Student: The target is the energy transducer TonB from Alteromonadaceae. Its site mixes greasy side chains, charges and exposed backbone. How can a nanobody cover the oily parts without stranding polar groups away from water?

Target: MKLQQLLLIMSAMMTLTSCTSHNTQVLNSSEPLDLTHSKIAAQEYWVAAKLVSPKYPVANARHKIAGCSRFKLSINSNGETVDTELIESYPNNKFVAPSQGALKQWLWTPTDQNEARKAITRLVQLDFYMTDAKNYAQAKRHCAVGTQY

Starting nanobody: QVQLVESGGGLVQAGGSLRLSCAVSGRTVSDLSMGWFRQAPGKEREFVAGIGWSDDKTYVADSAKGRFTISRDNAKNSVYLQMDSLKPEDTALYYCAAHRYRVWFTLLRDEYYNYWGQGTQVTVSS

Computed backbone of the complex, before any changes:
Amino acid sequence: MKLQQLLLIMSAMMTLTSCTSHNTQVLNSSEPLDLTHSKIAAQEYWVAAKLVSPKYPVANARHKIAGCSRFKLSINSNGETVDTELIESYPNNKFVAPSQGALKQWLWTPTDQNEARKAITRLVQLDFYMTDAKNYAQAKRHCAVGTQY
Amino acid sequence: QVQLVESGGGLVQAGGSLRLSCAVSGRTVSDLSMGWFRQAPGKEREFVAGIGWSDDKTYVADSAKGRFTISRDNAKNSVYLQMDSLKPEDTALYYCAAHRYRVWFTLLRDEYYNYWGQGTQVTVSS
Repeated sequence: MKLQQLLLIMSAMMTLTSCTSHNTQVLNSSEPLDLTHSKIAAQEYWVAAKLVSPKYPVANARHKIAGCSRFKLSINSNGETVDTELIESYPNNKFVAPSQGALKQWLWTPTDQNEARKAITRLVQLDFYMTDAKNYAQAKRHCAVGTQY
Repeated sequence: QVQLVESGGGLVQAGGSLRLSCAVSGRTVSDLSMGWFRQAPGKEREFVAGIGWSDDKTYVADSAKGRFTISRDNAKNSVYLQMDSLKPEDTALYYCAAHRYRVWFTLLRDEYYNYWGQGTQVTVSS
């Protein structure tokens, strides 16, 4: 095999990795910094300014169901929440719709370390916590996964 | 401008009790969703207890359930953490925190709290 063919294969693999971000073009003119692995790093750039409360779904409250939804989202240079993507929810999708409705109204303030208003991507989790829930222990176990970030 | 000031920390023997206080200024405590967090050296800050704004619903971490109680005193514009049956594992710097808005869904998540006290040390000797 020629060394030149190995270089072409490696170049093609590099171009494949660069093609994975087409959906970020809806954002502003700059690619957001990916901070989905560290809530501490995310908090060094943006802190919560306005947290709109989700509605607790009436059926879930009546049936005493607790749970959570975890999302990837972007914070643009205006401090607005954009591009929310469901990562995980419990139980099933019972809390997804109210969470997304609230998240799109969340606003963020840049920190002193982020005077440039650099856009970021981070994870968030909304907890629908009810101490008398029938699934209390299970909801706590499933939703405790969010504490890692 | 909201300010939170903790007090009541100290050294106590295992099995003992302490009461932490969080004095609030700049806002009425009944309009705030508030929580207590703690951080031991080298560990992440963790939720201890929370209280919703208007109806005094409370939430307590499993590690503290049955031992710690959070309460609100509107007359003194303060929130308290009563800590009973203390264990060496409870040794930490304890913070009170408040949301800017009335929320219930993020009481457990420290990253959404807008106002923080400077903390009060609790040390439980074995």

Tutor: We can follow that through substitutions, each trial building on the best design so far. All structures and binding changes here are computed predictions, not observations. Numbering is sequential along each chain, with no antibody scheme.

Student: What's the verdict on Y112F, in CDR3?

Tutor: Favourable: predicted binding improves, and it stays. The starting design has no reliable placement, whereas F112 settles against target A48, L51, W106 and W108. That nonpolar patch probably suits a ring with no hydroxyl to bury.

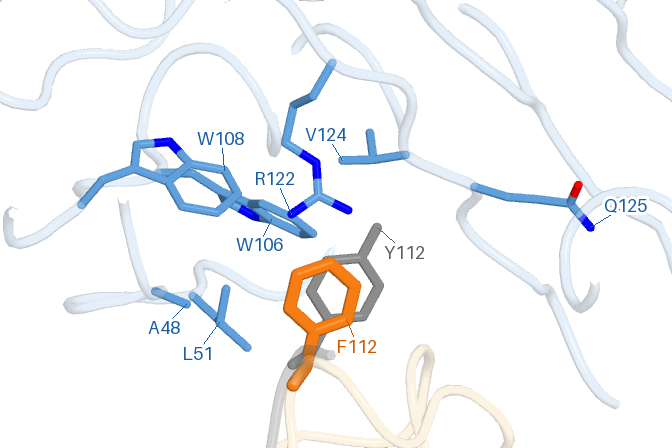
Y112F near target A48, L51, W106 and W108, with the old side chain gray, the new orange and target residues blue. The close-ups each come from a single predicted structure, whose polar contacts are dashed; only those that persist from model to model count as bonds in the text.

Student: Does Y101F, also in CDR3, gain or lose affinity?

Tutor: It loses predicted affinity, so Y101 remains. The tyrosine lies against target A49 and K50 and hydrogen-bonds to the A49 backbone. With phenylalanine, no dependable complex emerges, so that bond may matter in this version of the binder.

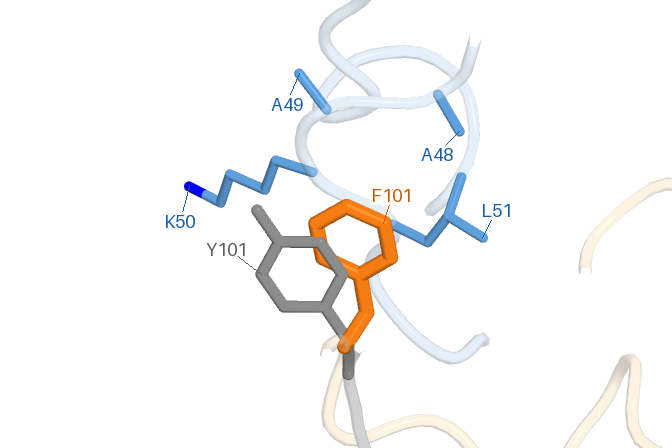
Y101F beside target A48, A49, K50 and L51.

Student: Would W53S/Y59L/R109H tighten or loosen the grip?

Tutor: Tighten it greatly, in the prediction, and all three carry forward. In CDR3, H109 trades arginine's salt bridge to target D127 for a hydrogen bond, keeps touching Q125 and adds T147. In CDR2, L59 meets target Y129 as tyrosine did, while position 53 has no lasting contact either way. Binder L108 also gains target T147, and binder E111 pairs with target K39. The compact histidine may let the loop seat better, but no substitution can be credited alone.

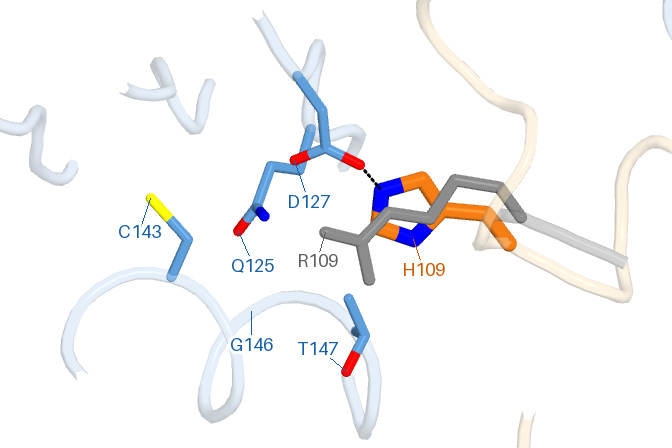
R109H among target Q125, D127 and T147.

Student: Classify L59F/V103Y/L108N as affinity-enhancing, affinity-reducing or neutral.

Tutor: Strongly affinity-reducing, as modelled, so it is dropped. Binder L59 and L108 both rested on target Y129, with L108 also on T147, while CDR3's V103 grazed target L51. The variant cannot be placed reliably. Crowding by larger rings or the loss of a greasy contact could be responsible.

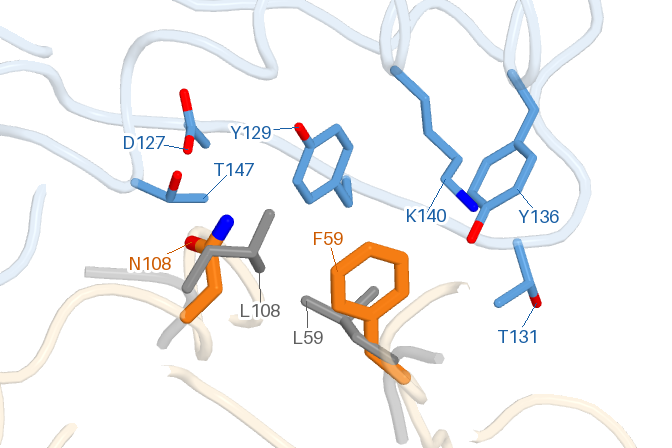
L59F and L108N near target Y129, Y136 and T147.

Student: Should T28S/H99M/Y101F/T106I be considered a gain-of-binding variant?

Tutor: Yes, it is predicted to gain binding, and it becomes the best design so far. Y101 had come to merely brush target A49 and K50, whereas F101 sits against A48, A49 and L51, although binder F105 loses that leucine. Binder positions 28 in CDR1 and 99 in CDR3 make no persistent contact, and 106 only skims the target before and after. Y101F hurt earlier, so its value seems to depend on the surrounding sequence.

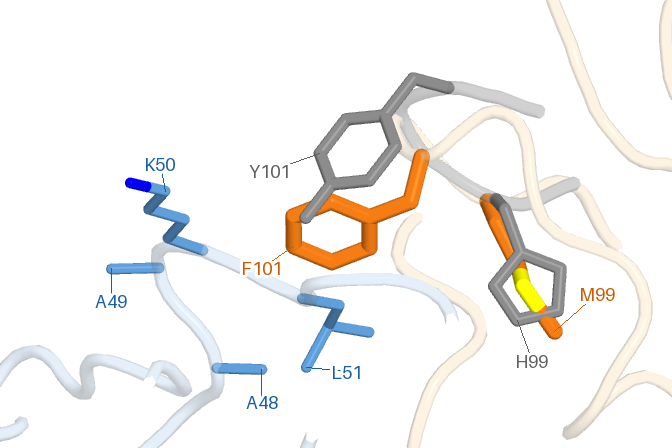
Y101F and H99M, with target A48, A49, K50 and L51.

Student: What's the verdict on F101P/W104M/L108I?

Tutor: Very unfavourable, with much weaker computed binding, and it is discarded. No convincing complex forms. It removes the F101 ring and the W104 ring, which lay on target P54, Y56 and F128, and reshapes the side chain on target Y129 and T147. Lost aromatic surface is a plausible cause, and proline may also distort CDR3.

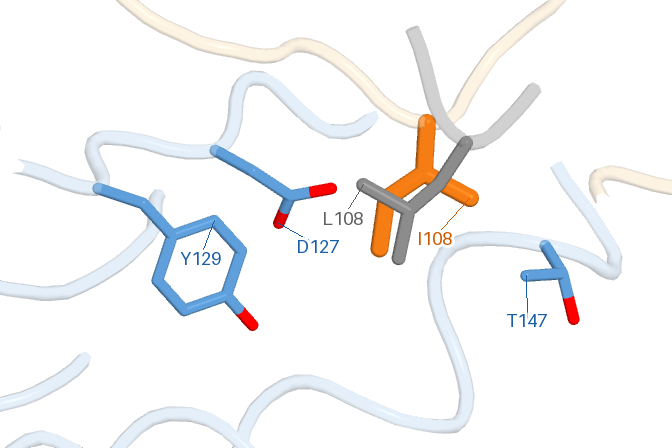
L108I beside target D127, Y129 and T147.

Student: Tell me whether R102D gains or loses affinity.

Tutor: It gains predicted affinity and is kept. This CDR3 arginine had no steady partner, while D102 makes a backbone hydrogen bond to target S53. Binder V103 gains target L51 and S53, binder W104 exchanges target P54 for Y129, and binder F105 leaves target W106. With no salt bridge from the aspartate, the benefit probably comes from the loop resettling.

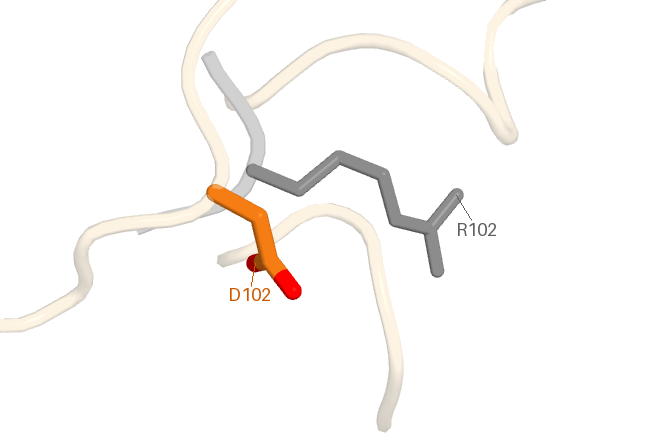
R102D, with no target residue near enough to draw.

Student: Would D110L tighten or loosen the grip?

Tutor: Neither, likely: modelled binding is about the same, and D110 stays. CDR3 gives up a salt bridge to target K39 and gains packing against target Y149, which may roughly compensate.

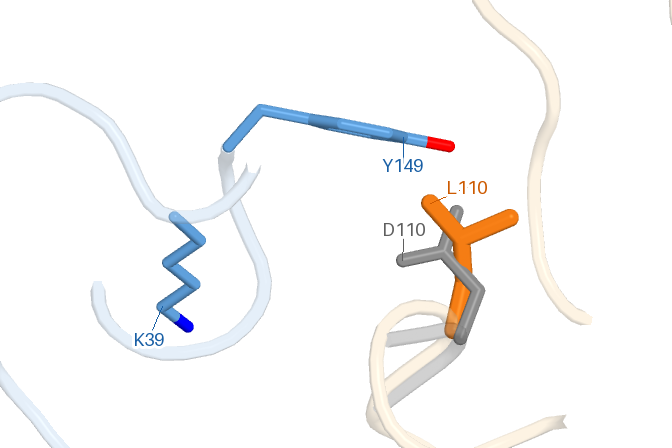
D110L with target K39 and Y149.

Student: How would you classify F105Y/H109A/E111L?

Tutor: As sharply affinity-reducing in the prediction, so it is set aside. Binder F105 lay against target S53, P54 and F128, and binder H109 hydrogen-bonded to target D127 and the Q125 backbone. Binder E111 formed salt bridges with target K39 and R122. The variant finds no trustworthy fit, perhaps because it strips those polar links while adding a hydroxyl to a packed ring.

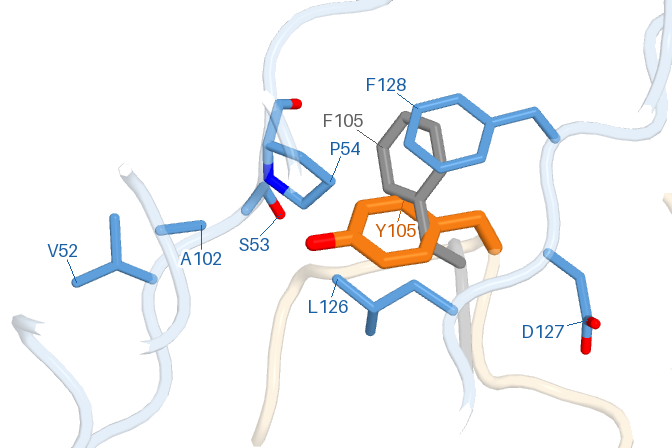
F105Y laid onto the earlier design's pose, near target S53, P54, D127 and F128.

Student: Does W104T/F105G/I106S count as a gain-of-binding variant?

Tutor: No, it is expected to lose much of its binding and is not kept. Binder W104 covered target Y56, F128 and Y129, with binder F105 sharing F128, while I106 made only glancing contact. Small side chains presumably cannot cover that aromatic surface, and the variant has no clear docking position.

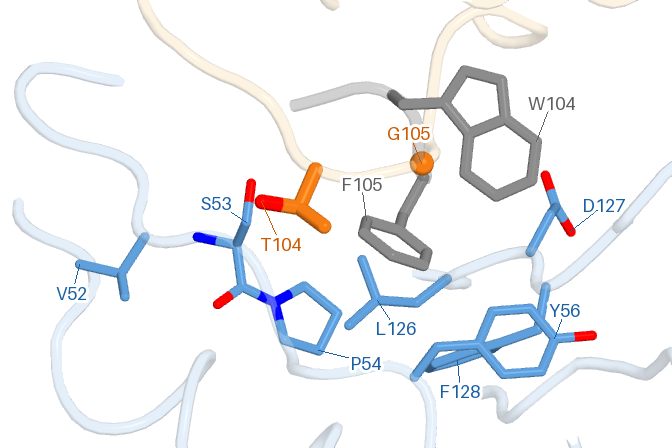
F105G and W104T laid onto the earlier design's pose, near target P54, Y56 and F128.

Student: What's the verdict on the reversal, F101Y?

Tutor: Very unfavourable: predicted binding is far weaker, so F101 stays. Tyrosine regains its hydrogen bond to the target A49 backbone but loses A48. Binder V103 also leaves target S53, and binder F112 swaps target L51 for W108. This isolates phenylalanine's advantage in the present loop, where accommodating the hydroxyl seems to disturb neighbouring packing.

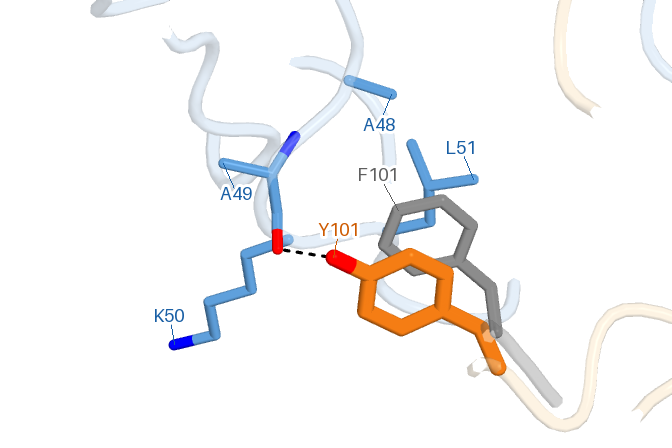
F101Y beside target A48, A49 and L51.

Student: Does H109N gain or lose affinity?

Tutor: It loses a great deal of computed affinity, and H109 is retained. Asparagine hydrogen-bonds to target K39, abandoning histidine's contacts with Q125, D127 and T147. Binder E111 meanwhile loses its salt bridge to target K39 and its backbone bond to Q43. Polarity alone apparently cannot replace histidine's shape.

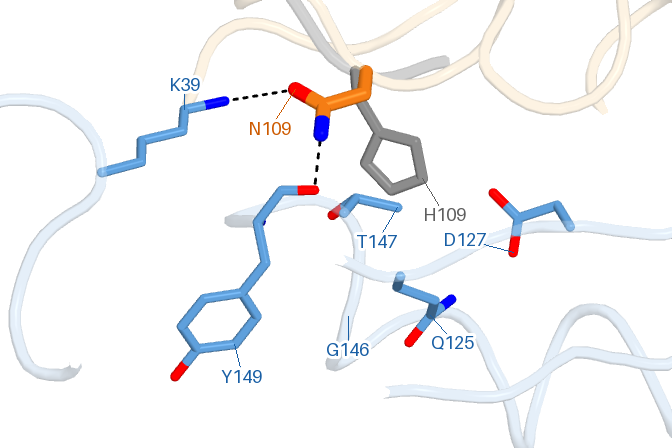
H109N among target K39, Q125, D127 and T147.

Student: Would F112E tighten or loosen the grip?

Tutor: Loosen it severely, by prediction, so F112 stays. The ring nestled against target A48, L51, W106 and V124, and glutamate leaves no credible complex. Burying a charge among those nonpolar residues is probably too costly.

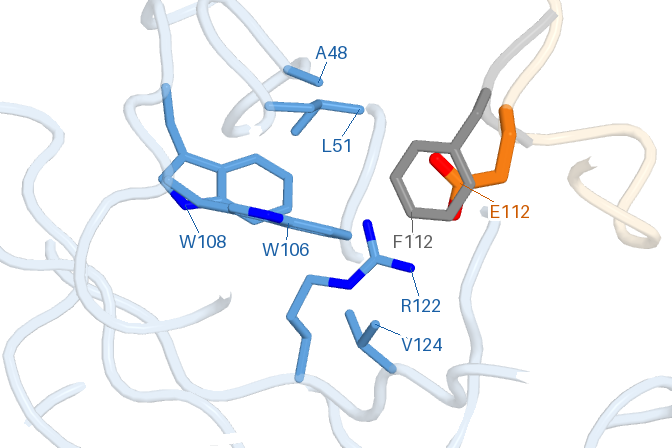
F112E laid onto the earlier design's pose, near target A48, L51, W106 and V124.

Student: Classify F105G on its own.

Tutor: Strongly affinity-reducing, as modelled, and it is rejected. Glycine preserves the backbone-to-backbone hydrogen bond with target D127, but the packing on S53, P54 and F128 vanishes, and binder W104 loses target Y129. The ring seems both to cover the target and to steady its neighbour.

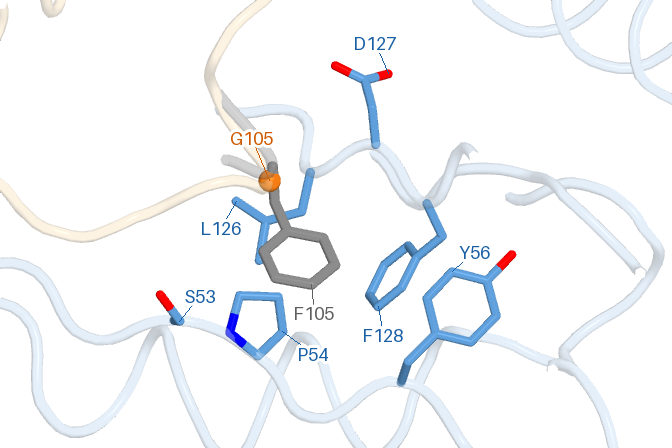
F105G near target S53, P54, D127 and F128.

Student: Should D102F/W104T/F105G/L108Y be considered a gain-of-binding variant?

Tutor: No, predicted binding falls steeply, and it is dropped. No reliable placement remains. It changes the residue bonded to target S53, removes both rings from target F128, and enlarges the leucine on target Y129 and T147. F105G was damaging alone, and the new rings elsewhere apparently do not compensate.

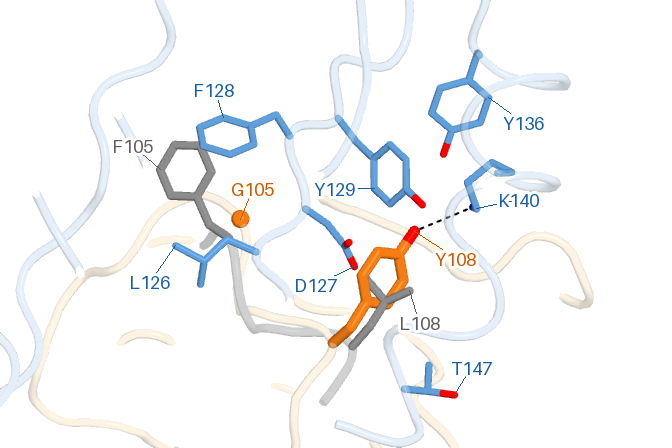
F105G and L108Y with target D127, F128, Y129 and T147.

Student: Which design is best overall?

Tutor: The one carrying T28S/W53S/Y59L/H99M/Y101F/R102D/T106I/R109H/Y112F. It has a confidently modelled interface and is predicted to bind far better than the start.

Final nanobody: QVQLVESGGGLVQAGGSLRLSCAVSGRSVSDLSMGWFRQAPGKEREFVAGIGSSDDKTLVADSAKGRFTISRDNAKNSVYLQMDSLKPEDTALYYCAAMRFDVWFILLHDEFYNYWGQGTQVTVSS

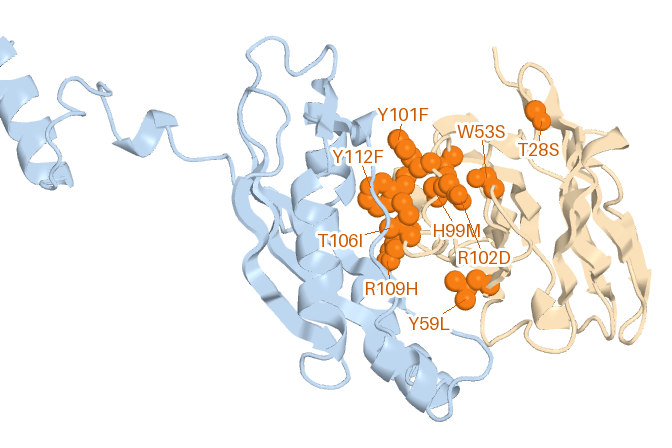
The final complex, with the target pale blue, the binder pale orange and side chains that differ from the start as orange spheres.

Student: So what does this target want from a binder?

Tutor: The predictions favour a CDR3 that lays aromatic rings on two nonpolar patches. Binder F101 and F112 share target A48 and L51, while binder W104 and F105 gather around target F128, though W104 is never varied alone.

They also favour well-placed polar partners: histidine at 109 for target Q125 and D127, glutamate at 111 for target K39 and R122, and aspartate over arginine at 102. Binder leucines 59 and 108 rest on target Y129, and framework D62 and K65 meet target K140 and Y136, respectively. The roles of E111, the leucines and the framework are inferred without individual substitutions. Position 110 accepts either aspartate or leucine.

In this setting, the predictions argue against shrinking the 104–105 pair, putting an acid at 112, swapping H109 for asparagine, or restoring the hydroxyl at 101, even though it offers a hydrogen bond.